Substitutions in an antibody Fv against a Clostridium carrier domain

A serine set between an aspartate and a valine marked the site, in the kind of motif where carrier domains typically receive their phosphopantetheine arm. The target was a carrier domain-containing protein from an unclassified Clostridium, and the site was largely helical, with hydrophobic side chains bordered by acidic ones. All structures and binding effects here were computed, not measured.

Target sequence: MEKDAKGKVMETTQDKVVKMIMEAMDSEISENEIREDTNLFEDLEIDSVTILDIVSRVEEEWEISLTDYPELLDEMETVSTFVAFLEKISGGE

Starting Fv: VH: QVQLVQSGAEVKKPGSSVKVSCKASGGRFILSSFSWVRQAPGQGLEWMGSIVPIFDLTNYAQKFQGRVTITADESTSTAYMELSSLRSEDTAVYYCARKLTRSSVHWGQGTLVTVSS VL: DIQMTQSPSSVSASVGDRVTITCRASQGIGKKLNWYQQKPGKAPKLLIYAASKLVSGVPSRFSGSGSGTDFTLTISSLQPEDFATYYCQQTSDKSTFGQGTKVEIK

Modelled complex:
Amino acid sequence: MEKDAKGKVMETTQDKVVKMIMEAMDSEISENEIREDTNLFEDLEIDSVTILDIVSRVEEEWEISLTDYPELLDEMETVSTFVAFLEKISGGE
Amino acid sequence: QVQLVQSGAEVKKPGSSVKVSCKASGGRFILSSFSWVRQAPGQGLEWMGSIVPIFDLTNYAQKFQGRVTITADESTSTAYMELSSLRSEDTAVYYCARKLTRSSVHWGQGTLVTVSS
Amino acid sequence: DIQMTQSPSSVSASVGDRVTITCRASQGIGKKLNWYQQKPGKAPKLLIYAASKLVSGVPSRFSGSGSGTDFTLTISSLQPEDFATYYCQQTSDKSTFGQGTKVEIK
Repeated sequence: MEKDAKGKVMETTQDKVVKMIMEAMDSEISENEIREDTNLFEDLEIDSVTILDIVSRVEEEWEISLTDYPELLDEMETVSTFVAFLEKISGGE
Repeated sequence: QVQLVQSGAEVKKPGSSVKVSCKASGGRFILSSFSWVRQAPGQGLEWMGSIVPIFDLTNYAQKFQGRVTITADESTSTAYMELSSLRSEDTAVYYCARKLTRSSVHWGQGTLVTVSS
Repeated sequence: DIQMTQSPSSVSASVGDRVTITCRASQGIGKKLNWYQQKPGKAPKLLIYAASKLVSGVPSRFSGSGSGTDFTLTISSLQPEDFATYYCQQTSDKSTFGQGTKVEIK
């Protein structure tokens, strides 16, 4: 468990992504309903507009342009693939 | 501030085609869903189809499949709807609608298309 | 395509009345249902999304309920500015509007 200089638990990439999914769904789902292997399309049945909302939130949070990556939709298949993708492109910074 | 400005009214002959444009400003164009909805005089709203440009994803109402083509041009921030083989029943106001989120929907001013001989 | 049937086609009502409009889908759509208000000569205005969620800035006298196939829009106390035509819209598979309900002054 990572902590900052004041001993506070740091929010992980997954924590941020789960929060953004919850926000884009207007808190219709809880954190317990979203796991690493949760499929955003099949399990959560998120429509295309909600996926766009999630992308916009992530772009703002990470200050990146996700639309530059043609593999974006494939990488958003599950929470874990999306988190790994975000860590890869932000870690290269 | 999101704005949608549609092309002007058109008068068309039966059997021809019409292409209506919808210029979007504000927000990121590619991260939107664009829908086309028409309303014949004195009638209700009729959904024609949509495009999600980032995923190159189009959907058309079964009634319009084969006659409608919806496209988007990111370089000009413009969505288009083309309806072919026009007939008098196609006389309507055509609206574009842009969705940024489930609760954030913006409408163009509407484009009157009149089909008469 | 999923069919949406609204009832009634029109409502004649007075200011202060409670107005209820129903919408029925030909198959289950979960909560993927919007309600729109339209005044003559104007584009539609989104009131409610996801069956029951009120759009920011829309008065709290508007409420929506339902899931699956049966949905209701309620105006708890009709105001002069509420005389309009109301449409439900499913967003589960493509999209479909109901035929509309005109709310008129009695």

Residues were numbered sequentially along each chain. Each mutant was made from, and compared with, the best design so far, called the parent.

The first mutant was heavy-chain S33M/T101F. S33, in CDR-H1, had grazed target V49 and L52, and T101, in CDR-H3, had packed against target D53. With both in place, the binder was predicted to underperform the parent by a wide margin. No reliable pose emerged. Both side chains grew considerably and may have crowded the target helix, though neither was tested alone.

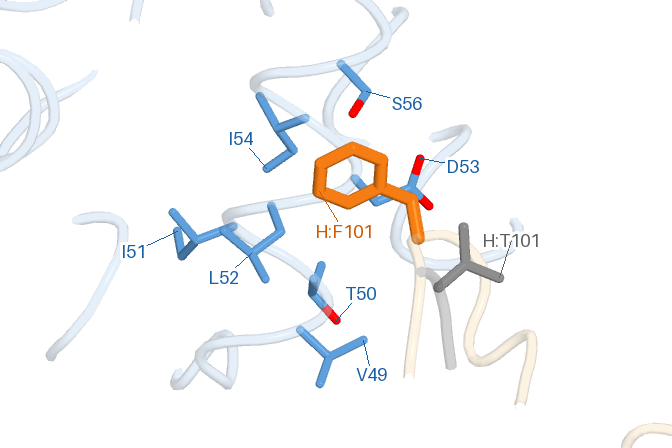
Heavy-chain T101F overlaid on the parent's pose near target V49, L52 and D53, with the old side chain gray, the new one orange and target residues blue. Only one of the repeated predictions is pictured each time, with dashes for its possible hydrogen bonds; the discussion ignores those that don't recur across predictions.

Next came heavy-chain R28F/I54W. R28, in CDR-H1, had formed a salt bridge with target E59 and a hydrogen bond to target T67, on which I54 of CDR-H2 also rested. Per the model, the pair probably lowered affinity sharply. The complex could not be placed with confidence. Phenylalanine cannot replace arginine's polar bonds and tryptophan needs more room than isoleucine, so either could have been responsible.

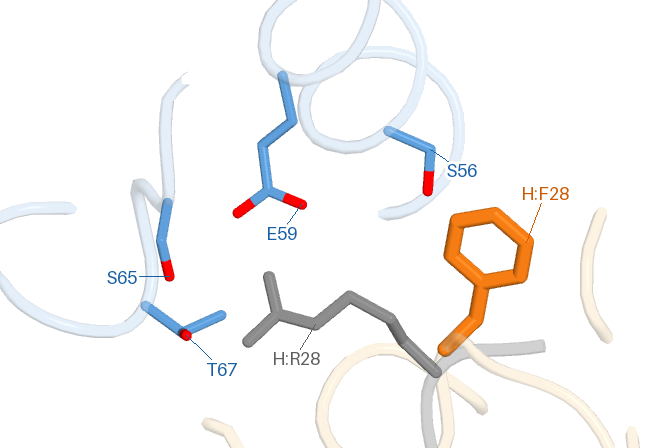
Heavy-chain R28F overlaid on the parent's pose near target E59, S65 and T67.

Heavy-chain R102G removed a CDR-H3 side chain that had formed salt bridges with target D26 and E28 and a hydrogen bond to the backbone of target M25. In predicted binding, it made the Fv far inferior to the parent. No dependable pose remained, which suggested that the arginine anchored this acidic loop, although glycine may also have loosened CDR-H3.

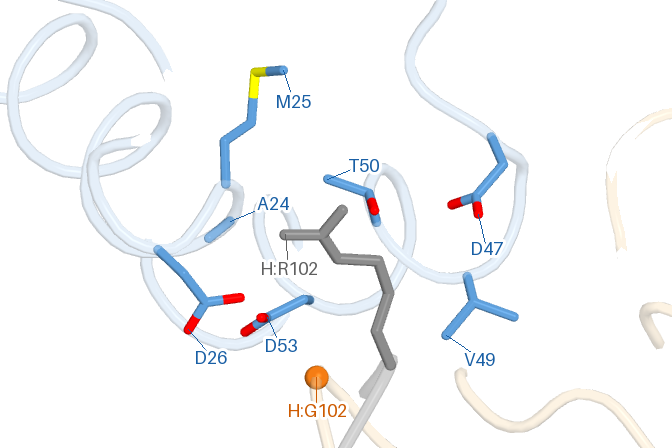
Heavy-chain R102G overlaid on the parent's pose near target M25, D26 and D47.

Heavy-chain F55Y added a hydroxyl to a CDR-H2 ring that had packed against target I51 and L73. With tyrosine there, the binder was predicted to fall far short of the parent. Its placement became uncertain. The hydrophobic patch probably offered the hydroxyl neither space nor a hydrogen-bonding partner.

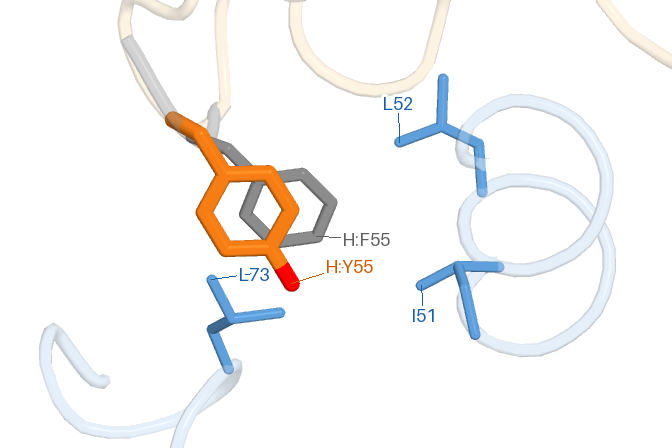
Heavy-chain F55Y overlaid on the parent's pose near target I51, L52 and L73.

Heavy-chain S33N/T101L returned to the serine beside target V49 and L52 and the threonine against target D53. The model indicated that affinity probably dropped steeply, and it gave no trustworthy pose. Both mutants that replaced T101 had put a larger nonpolar group beside an aspartate, a plausible shared cause, but both had also altered heavy-chain position 33.

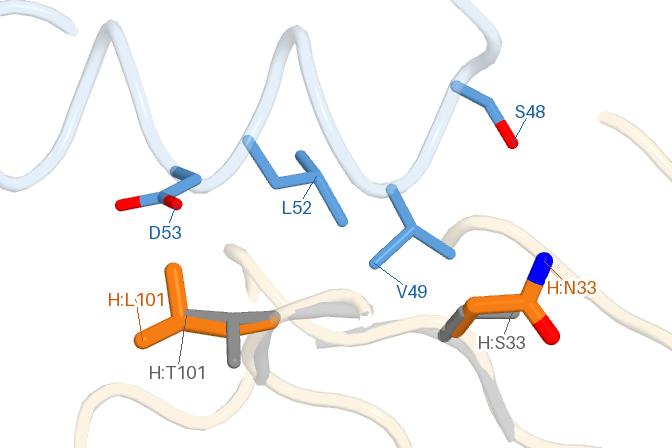
Heavy-chain S33N/T101L overlaid on the parent's pose near target S48, V49, L52 and D53.

Heavy-chain V52A was combined with light-chain Y49Q. The CDR-H2 valine had packed on target L52, while the framework tyrosine had lain against target D26 and hydrogen-bonded to it. As modelled, the mutant was a much poorer binder than the parent, with no settled pose. Both substitutions took away packing surface, and their effects could not be separated.

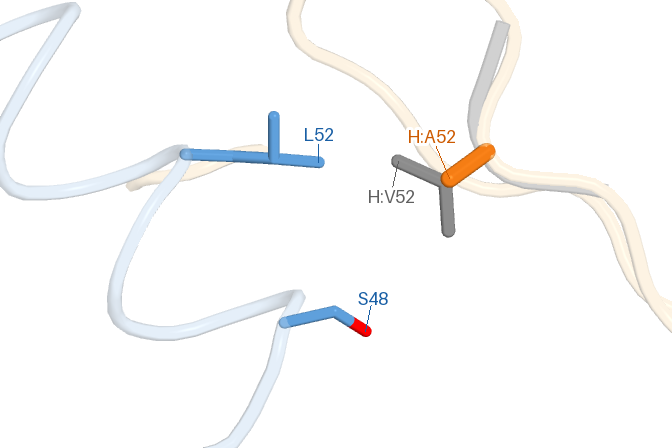
Heavy-chain V52A overlaid on the parent's pose near target S48 and L52.

Another mutant joined heavy-chain L31Q to light-chain K32H. The CDR-H1 leucine had nestled against target V55, S56 and T67, and the CDR-L1 lysine had hydrogen-bonded to the backbone of target E45. With these substitutions, the binder was expected to perform far worse than the parent. No convincing complex formed. Glutamine may have been too polar for the leucine's niche, or histidine too short to reach the backbone.

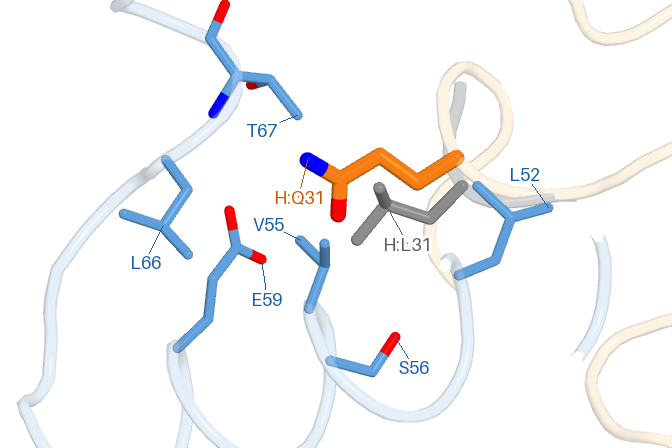
Heavy-chain L31Q overlaid on the parent's pose near target V55, S56 and T67.

Light-chain K53Y replaced a CDR-L2 lysine that had lain along target D26 and E28. According to the model, it probably weakened affinity greatly. The pose was unreliable. The lysine had formed no salt bridge, but its positive charge and flexibility likely suited these carboxylates better than a neutral ring did.

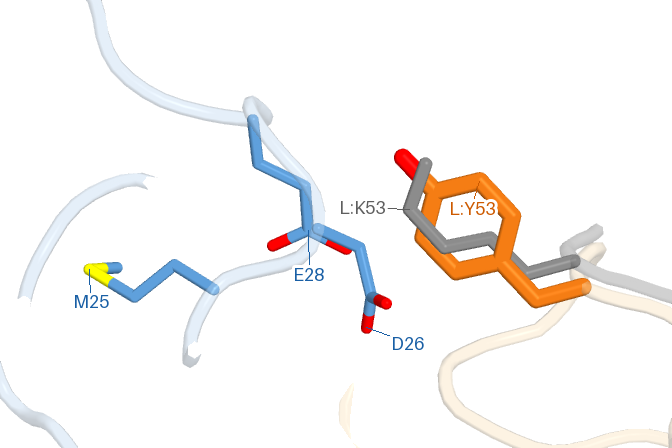
Light-chain K53Y near target M25, D26 and E28.

Heavy-chain L31I with light-chain K53N changed the leucine on target V55, S56 and T67 and the lysine beside target D26 and E28. For binding, the pair was predicted to leave the Fv far behind the parent. Again no pose could be trusted. Losing the lysine's charge would fit both this result and light-chain K53Y, though the isoleucine may have contributed.

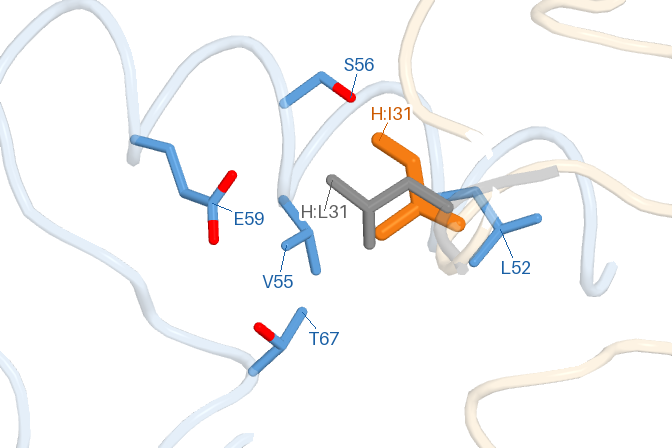
Heavy-chain L31I overlaid on the parent's pose near target L52, V55, S56 and T67.

Heavy-chain I54E was paired with light-chain Y49D, at residues that had contacted target T67 and D26, respectively. Carrying both, the binder was predicted to underperform the parent badly. It found no well-defined position on the target. Repulsion between the new aspartate and target D26 was one possible reason, and lost nonpolar packing on target T67 was another.

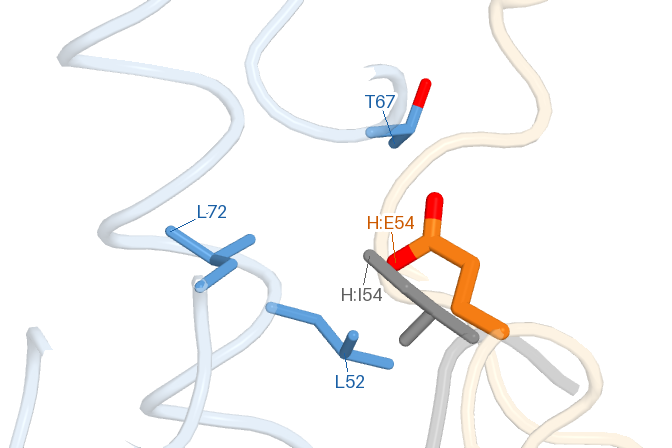
Heavy-chain I54E overlaid on the parent's pose near target L52, T67 and L72.

Heavy-chain L31I was then tried with light-chain S95W. The leucine had touched target V55, S56 and T67, whereas the CDR-L3 serine had made no lasting contact. Per the model, affinity probably fell a long way, and the pose was indeterminate. Every mutant replacing that leucine had fared poorly, hinting that its shape mattered, but each carried another substitution, here a bulky tryptophan.

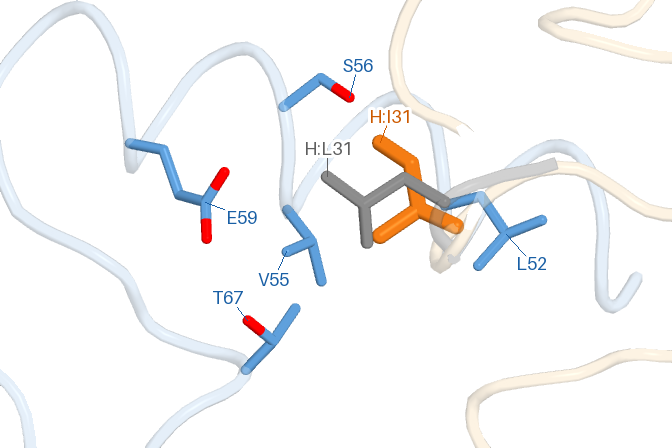
Heavy-chain L31I from this mutant, overlaid on the parent's pose near target V55, S56 and T67.

Heavy-chain S33A removed the hydroxyl from the serine that had skimmed target V49 and L52. In predicted binding, it put the Fv about on par with the parent, and it was not kept. Alanine brushed the same residues, and heavy-chain F55 gained packing on target L52. The hydroxyl apparently contributed little.

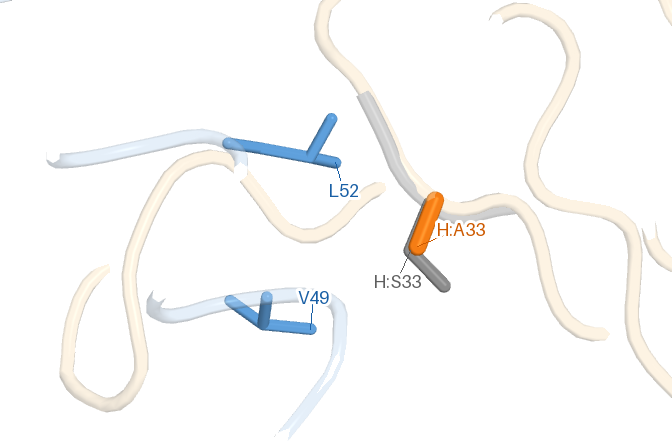
Heavy-chain S33A near target V49 and L52.

Heavy-chain S33E put a longer, charged side chain at the same loose contact with target V49 and L52. With it in place, the binder was predicted to outperform the parent, and this mutant became the new parent. The glutamate packed on target V49, perhaps closing a gap that serine and alanine left open. Length alone was an uncertain explanation, since methionine and asparagine had appeared here in poor mutants, albeit alongside heavy-chain T101 substitutions.

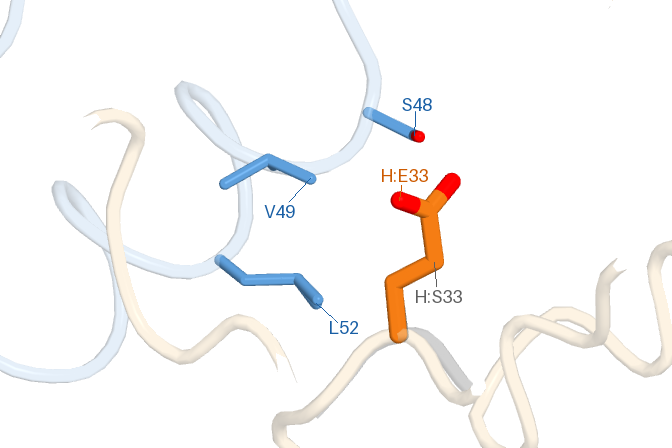
Heavy-chain S33E near target S48, V49 and L52.

On that background, heavy-chain S32R replaced a CDR-H1 serine that had only glanced off target L52. The model suggested that it probably reduced affinity severely. The arginine nevertheless hydrogen-bonded to target S56, and heavy-chain R28 gained a hydrogen bond to target S65. These contacts did not explain the loss, though fitting so large a residue may have strained the loop.

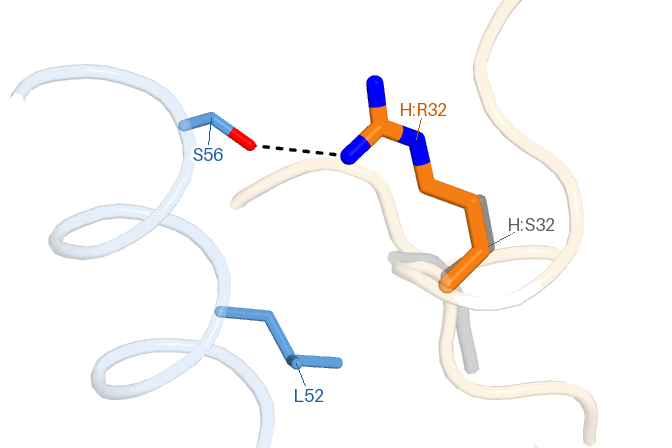
Heavy-chain S32R near target L52 and S56.

Heavy-chain S32G removed the side chain of the same serine at the edge of target L52. As a binder, the mutant was computed to be inferior to the parent, though less drastically than with arginine. Glycine still grazed target L52, and heavy-chain R28 again bonded to target S65. With both a larger and a smaller residue disfavored, serine may have helped hold the shape of CDR-H1.

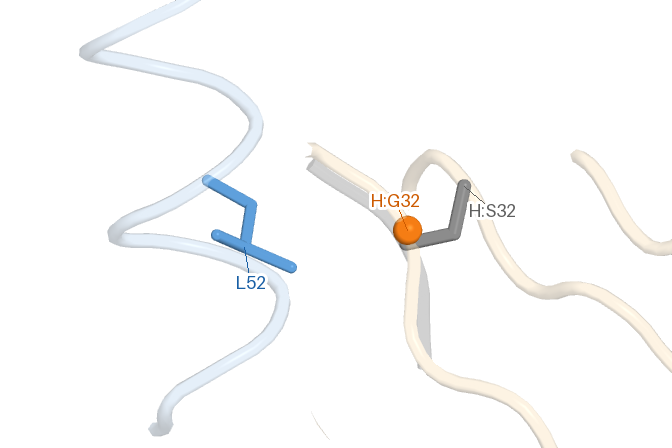
Heavy-chain S32G near target L52.

Heavy-chain I30L/L100E changed a CDR-H1 isoleucine that had packed on target T67 and a CDR-H3 leucine in slight contact with target V49 and D53. With both in place, the binder was predicted to surpass the parent, and both were kept. L30 still packed on target T67, while E100 lightly touched target V49, L52 and D53. Heavy-chain R28 lost its packing on target T67 but retained the hydrogen bond. These small shifts did not account for the gain, and neither substitution could be credited alone.

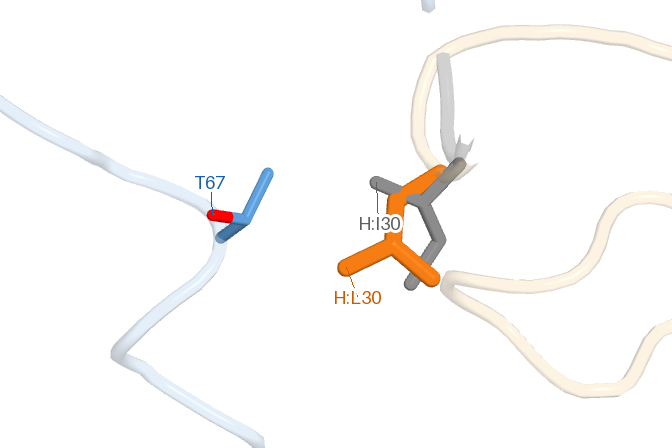
Heavy-chain I30L near target T67.

The best design overall carried heavy-chain I30L/S33E/L100E and an unchanged light chain. It was predicted to bind far better than the starting Fv, with moderate confidence in the modelled interface. In this complex, heavy-chain E33 also hydrogen-bonded to target S48, the serine of the motif.

Final Fv: VH: QVQLVQSGAEVKKPGSSVKVSCKASGGRFLLSEFSWVRQAPGQGLEWMGSIVPIFDLTNYAQKFQGRVTITADESTSTAYMELSSLRSEDTAVYYCARKETRSSVHWGQGTLVTVSS VL: DIQMTQSPSSVSASVGDRVTITCRASQGIGKKLNWYQQKPGKAPKLLIYAASKLVSGVPSRFSGSGSGTDFTLTISSLQPEDFATYYCQQTSDKSTFGQGTKVEIK

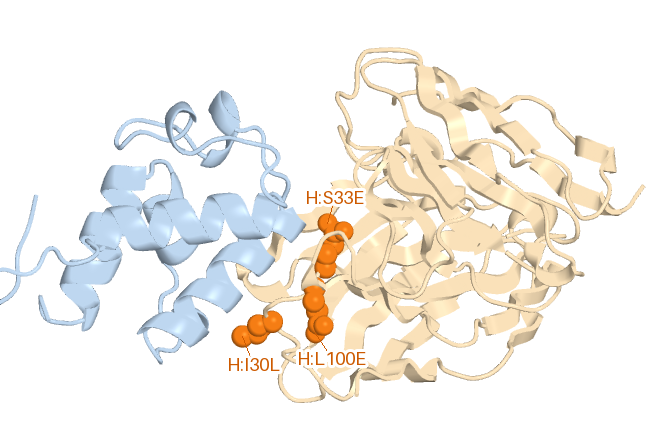
The whole final complex, with the target pale blue, the binder pale orange and the side chains that differ from the start as orange spheres.

At target D26 and E28, the predictions favored positive side chains, heavy-chain R102 and light-chain K53. On target I51 and L73 they favored heavy-chain F55, without a hydroxyl. In CDR-H1 they preferred serine at position 32 and glutamate at position 33, against target V49 and S48.

The other interface positions were changed only in pairs or not at all, so their requirements were less certain. The favored design kept aliphatic heavy-chain L30, L31, V52 and I54 over target L52, V55, S56 and T67, with heavy-chain R28 at target E59, K99 at target V49 and the small, polar T101 at target D53. Light-chain K32 and Y49 supplied hydrogen bonds to the target E45 backbone and to target D26.

The predictions argued against removing positive charge near the acidic loop, adding polarity to the hydrophobic contacts, or introducing large aromatic residues at the positions tried. They did not rule out acidic side chains on the binder, since the best design gained two glutamates near target V49, and they did not reward every added hydrogen bond.